The target is a glycerol dehydratase from Bacillales, or possibly one domain of it: MNKSSIYITILYNSALPPNQIQEVCAGLEEEGVPFLLQKWDKAGSFIELGKEAASRSPLEVGIGIDQNEDLCVHHDKLKQEEPYLQDKLQNGRTLGKNAARLIKGLPLSL

The starting binder is a nanobody: EVQLLESGGGEVQPGGSLRLSCAASGFTIGLYYVSWYRQAPGKQREWVSVINFFGITNYAESVKGRFTISRDNAKNTLYLQMSSLRAEDTAVYYCAKANPSGDRPLTYYWGQGTLVTVKP

Predicted starting complex, target first:
Amino acid sequence: MNKSSIYITILYNSALPPNQIQEVCAGLEEEGVPFLLQKWDKAGSFIELGKEAASRSPLEVGIGIDQNEDLCVHHDKLKQEEPYLQDKLQNGRTLGKNAARLIKGLPLSL
Amino acid sequence: EVQLLESGGGEVQPGGSLRLSCAASGFTIGLYYVSWYRQAPGKQREWVSVINFFGITNYAESVKGRFTISRDNAKNTLYLQMSSLRAEDTAVYYCAKANPSGDRPLTYYWGQGTLVTVKP
């Protein structure tokens, strides 16, 4: 019996309104990468959240979004302070699209 | 400090082959999304190929079936094996690592490039 779970975890600070996260999700959906949204009620920077999200993700890639509306795409095996990508949440759709394209090995959107 | 050093360019006849190398320092190449780009004189820099941390590869349609991207994690080096070269492949070839800053548009760390000339 094969377990097939192909998704990335998105950890977002619980202070953020859920509708602000939807654009990140839309970016992933455009590229066909499933995701699991999880709230984070503790203190933490977007980098810490991204690293934790990656550690929870079957694909070892995760997205962290903090209360300052900063976000990153991170990997379980990268150094804490060296995420793949980072941006502001206002650009979340492009960031989500590029997270999916990193996973799929496709050229990143400019 | 991220550095990318391309080599292996040169002059070759149509139908010939070359292997480009990109020696990386300041990061572990096998953990990152790394690409080849090229720029012909008077043209925009264009994407050629990519390898991601899973080892998944993709190619621009114009080089598919002729070029092969690979890496050697022990040497921290990216490769581009080029075969069946054509005049339109003449360009400076660059390897690239994505820059994690929040700049828009997306930016990359670039090497200095290596020139490939396919003679008529």

The site centres on the end of a target helix, at L102 and I103, and the loop that follows, from G105 to L110. Nearby strands and loops contribute L59, H75, L78, Y84 and Q86. The nanobody meets this surface with all three CDR loops and its framework residue W47. Numbering is sequential along each chain and follows no antibody scheme.

Every structure and binding outcome here is computed rather than measured. Each step edits the baseline, the best design so far, and is compared with it.

With N52H, engagement with the target likely fades sharply. In CDR2, N52 hydrogen-bonds to the backbone of target L102 and I103 and rests against G105. The variant has no reliable docked position, which suggests that a bulkier ring cannot replace the small amide at this helix end.

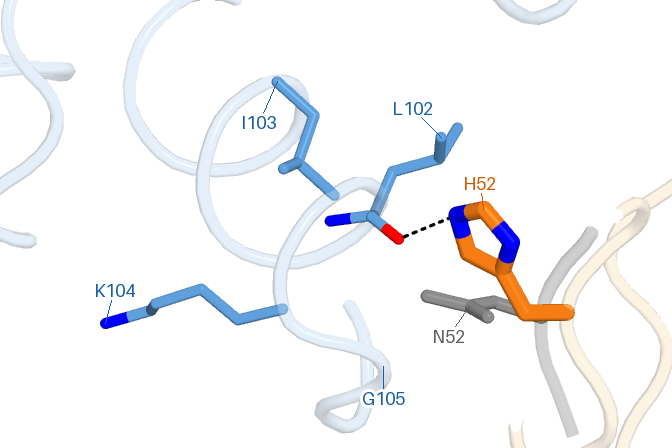
N52H, with the old side chain in gray, the new one in orange, and target L102, I103, K104 and G105 in blue. Dashes in these pictures mark polar contacts in a single prediction; some don't hold up in repeat predictions, and the text doesn't count them.

V50Y is predicted to underperform the baseline by a wide margin. This CDR2 valine lies against target G105, and with tyrosine the model finds no convincing complex. Glycine lets a partner come close, so there is probably little room for a large ring.

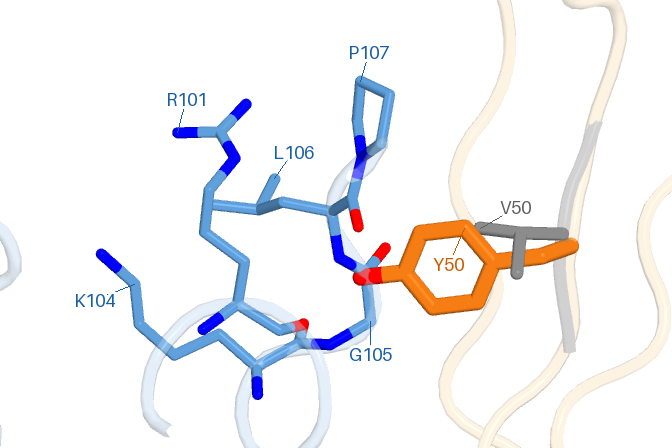
V50Y overlaid on the baseline pose, near target R101, G105 and P107.

If we introduce N58D, we can expect looser binding. N58, in CDR2, touches target G105 and hydrogen-bonds to its backbone, while the variant's placement is uncertain. Aspartate keeps the shape but adds charge and loses the amide's hydrogen-bond donor, plausibly a poor trade beside a backbone carbonyl.

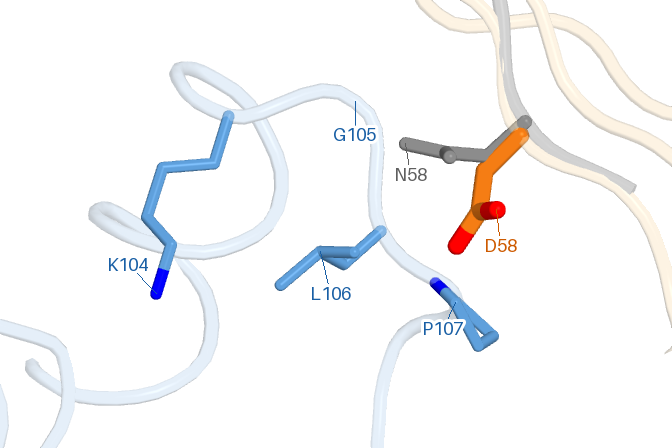
N58D beside target K104, G105, L106 and P107.

L31Q/P100L is modelled as strongly affinity-reducing. L31 in CDR1 leans on target K77 and L78 and makes a backbone hydrogen bond to Y84, while P100 in CDR3 pairs its backbone with that of target Q86. The variant docks unreliably. Losing a hydrophobic contact or proline's rigidity could be responsible, but this step cannot separate them.

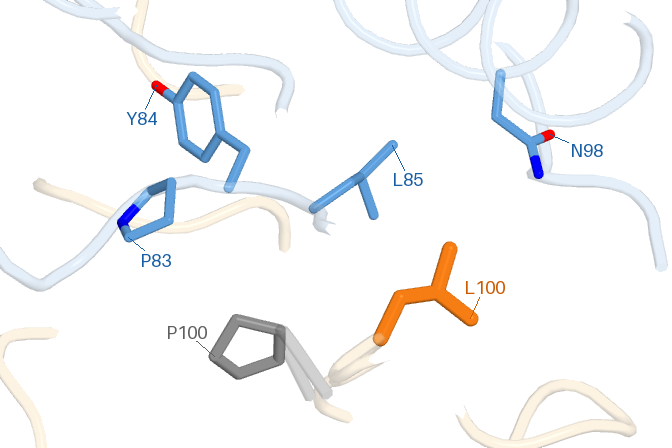
P100L near target P83, Y84, L85 and N98.

The predicted binding outcome for Y33R/F53L is a large loss. Y33 in CDR1 lies across target L102, L106 and L108, hydrogen-bonding to the backbone of the latter two. F53 in CDR2 sits against target V61, H75 and Y84. No dependable pose emerges, perhaps because arginine brings charge among leucines, or because leucine fills less space than phenylalanine.

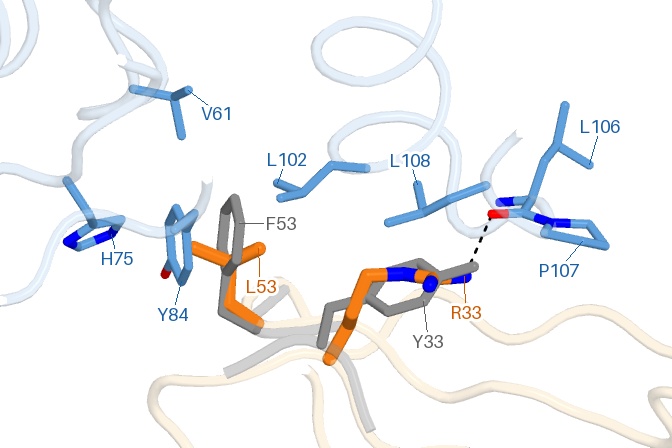
Y33R/F53L among target V61, H75, Y84, L102, L106 and L108.

The Y108I variant's engagement likely remains steady. The CDR3 tyrosine only grazes target L108, whereas isoleucine settles against target L110. The new hydrophobic contact brings no clear advantage, so the starting design remains the baseline.

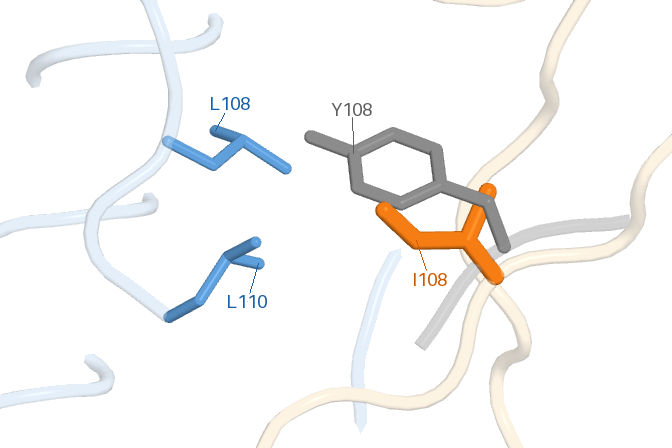
Y108I beside target L108 and L110.

N58K falls behind the baseline in predicted binding. It removes the amide that bonds to target G105, and the model cannot place the variant with confidence. Lysine can donate hydrogen bonds, but may be too long here. Since both charges do worse, a neutral, closely fitting group seems preferred.

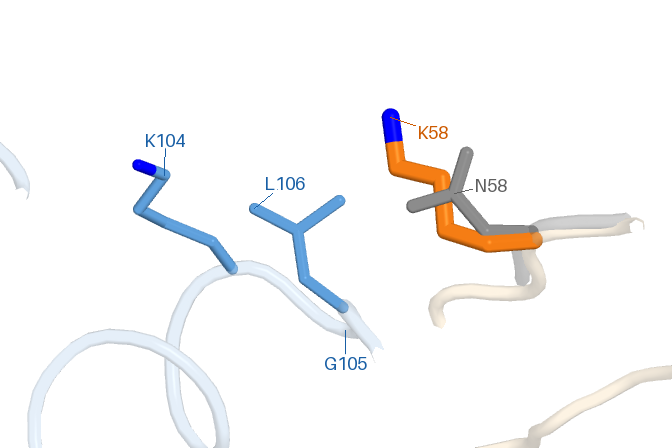
N58K near target K104, G105 and L106.

With G102D, we can expect steady binding. Glycine and aspartate both just brush target Q86 from CDR3. Elsewhere, binder F53 loses its packing against target V61 and Y84, at no evident cost. The edit is not kept.

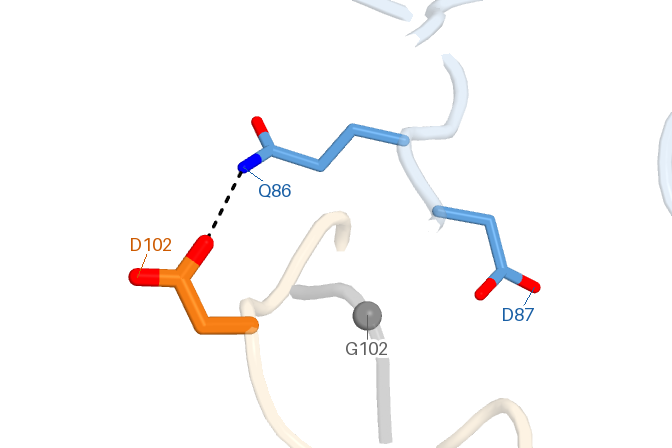
G102D beside target Q86 and D87.

F54Y is modelled as affinity-enhancing. The CDR2 phenylalanine rests on target L59, while tyrosine hydrogen-bonds to that residue's backbone and packs against target I103. The added hydroxyl appears to supply a polar anchor without giving up the ring. This variant becomes the baseline.

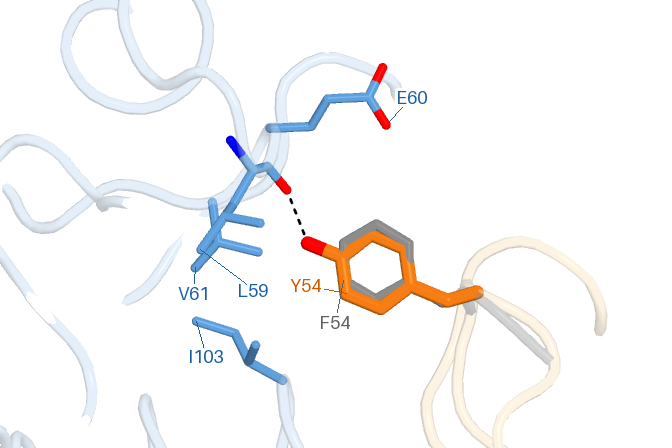
F54Y near target L59, E60, V61 and I103.

For T107S/Y108L, the computed outcome is a gain. CDR3 position 107 has no lasting target contact before or after. At binder position 108, a tyrosine that skims target L108 and L110 gives way to a leucine seated on L110. Isoleucine reached that same residue without a gain, so the contact alone does not explain the result. Leucine's shape, the serine or both may matter, and both edits carry forward.

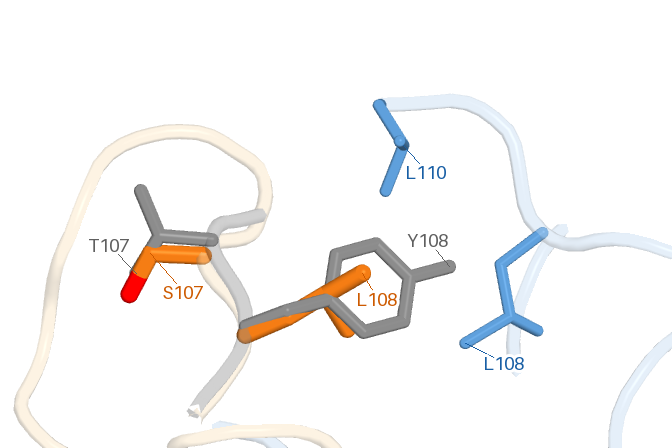
T107S/Y108L beside target L108 and L110.

Engagement likely weakens with Y54F/P100A. Phenylalanine touches target L59 and I103 but gives up the hydrogen bond to L59. Binder P100 lies against target L85 in this baseline. Alanine keeps that contact and adds target P83, and binder L106 also reaches L85. The loss fits the earlier benefit of the Y54 hydroxyl, though alanine's own effect is unresolved.

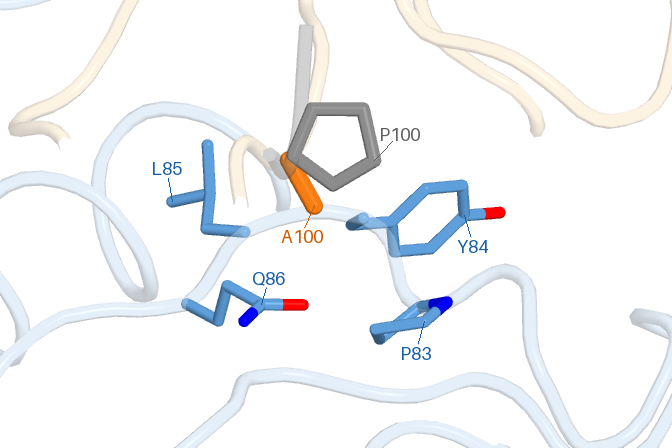
P100A near target P83, Y84, L85 and Q86.

N58S/D103L is predicted to underperform the baseline. Serine preserves the hydrogen bond to target G105. In CDR3, D103 has no consistent partner, and leucine only skirts target D70 and K88. These contacts do not explain the drop, and either edit could be behind it.

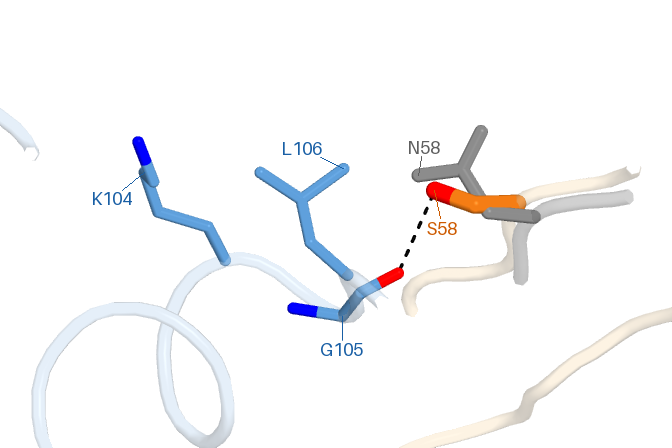
N58S beside target K104, G105 and L106.

If we introduce Y33A/D103N, predicted binding holds about level. Alanine gives up the tyrosine's packing and its hydrogen bonds to target L106 and L108, leaving a faint touch on L102. Binder V50 gains contact with target L106, and binder position 103 still has no regular partner. Y33 thus looks more dispensable than its contacts imply, at least in this pairing. Neither edit is kept.

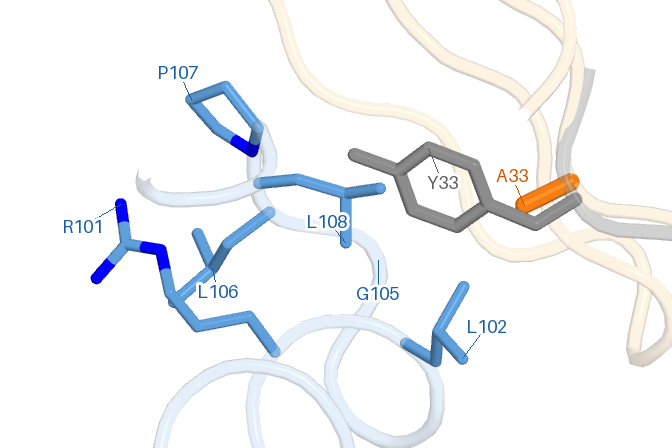
Y33A among target L102, G105, L106 and L108.

G102Y comes out as affinity-neutral in the model. A glancing contact with target Q86 is replaced by ring packing on target F46. With aspartate also tolerated, this CDR3 position seems permissive, and the baseline keeps its glycine.

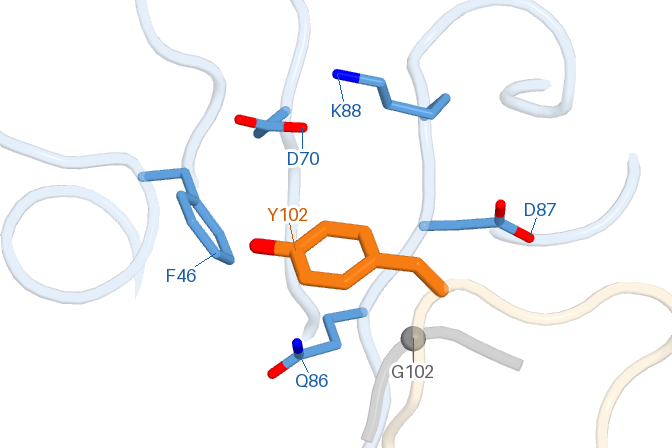
G102Y near target F46, Q86 and D87.

For S101Y, the predicted outcome is a wash. The CDR3 serine hardly reaches target Q86, whereas tyrosine lies against it and hydrogen-bonds to the backbone of target E81. Binder R104 also gains a salt bridge to target D87. The extra contacts yield no clear benefit, and the baseline stands.

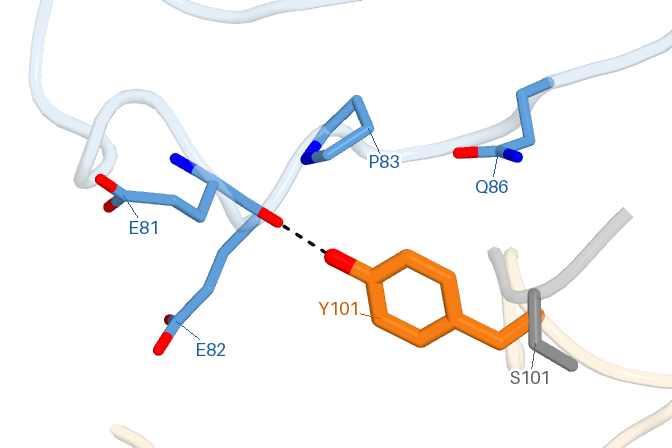
S101Y beside target E81, E82, P83 and Q86.

The Y32W/F53T variant's engagement likely drops steeply. In the baseline, CDR1's Y32 packs against target L78 and Y84 and hydrogen-bonds to E82, while binder F53 rests on target H75. The variant has no trustworthy pose. Tryptophan adds bulk and removes a hydroxyl, and threonine removes a ring, so either could disrupt this patch.

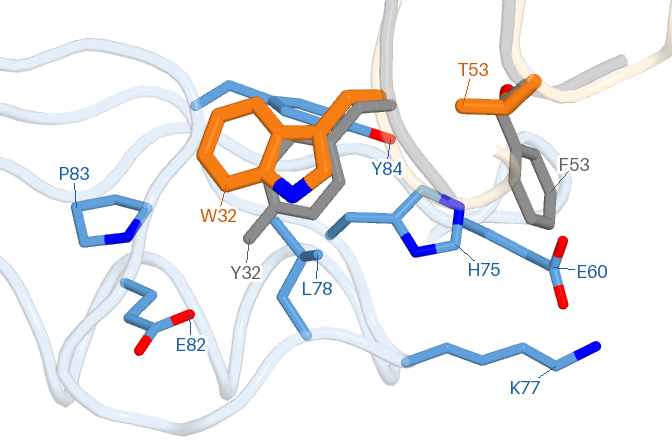
Y32W/F53T overlaid on the baseline pose, near target H75, L78, E82 and Y84.

I56K roughly matches the baseline in predicted binding. The CDR2 isoleucine sits at the fringe of target I103, K104 and G105. Lysine packs against target K104, and the salt bridge from binder R104 to target D87 appears again. Bringing like charges together may offset the added contact. The edit is left behind.

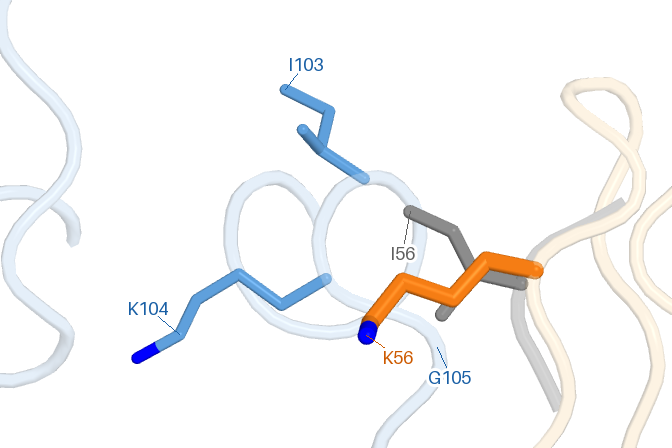
I56K beside target I103, K104 and G105.

A98P is computed to enhance affinity. The CDR3 alanine makes only light contact with target Y84 and L85, while proline packs against target L108. Its ring may both fill hydrophobic space and steady the loop. This variant becomes the baseline.

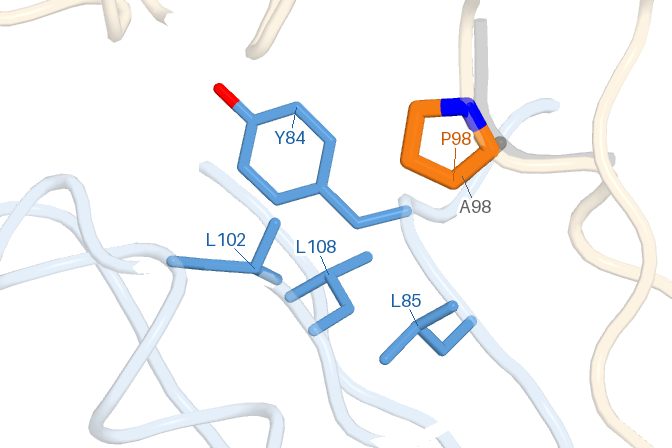
A98P among target Y84, L85, L102 and L108.

The best design overall is F54Y/A98P/T107S/Y108L, predicted to bind far better than the start: EVQLLESGGGEVQPGGSLRLSCAASGFTIGLYYVSWYRQAPGKQREWVSVINFYGITNYAESVKGRFTISRDNAKNTLYLQMSSLRAEDTAVYYCAKPNPSGDRPLSLYWGQGTLVTVKP

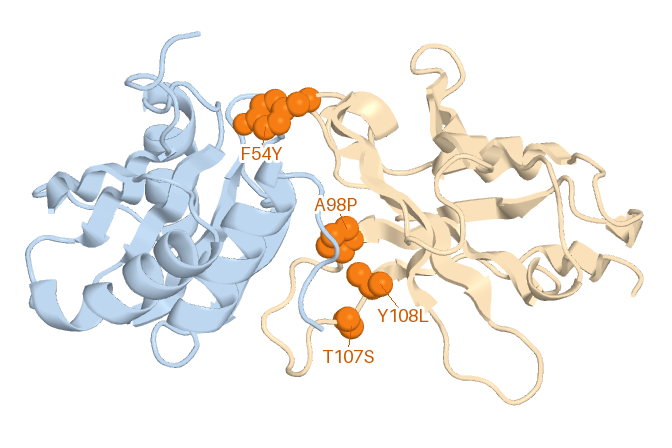
The final complex, with the target in pale blue, the binder in pale orange, and side chains that differ from the start as orange spheres.

So what does this target want? Around its helix end and G105, the predictions favor compact binder residues: valine at 50, and asparagines at 52 and 58 that bond to the target backbone. They favor tyrosine at binder position 54, with a hydroxyl for target L59 and a ring for I103. Facing target L108 and L110, they favor modest hydrophobic side chains in CDR3, namely P98, and L108 in company with S107.

The predictions also favor keeping binder L31, Y32, F53 and P100 around target Y84, although that evidence comes only from paired edits. They argue against extra bulk at binder positions 50 and 52 and against either charge at 58. They give no reason to chase extra contacts at 56, 101 or 102, where touching more of the target leaves predicted binding about the same.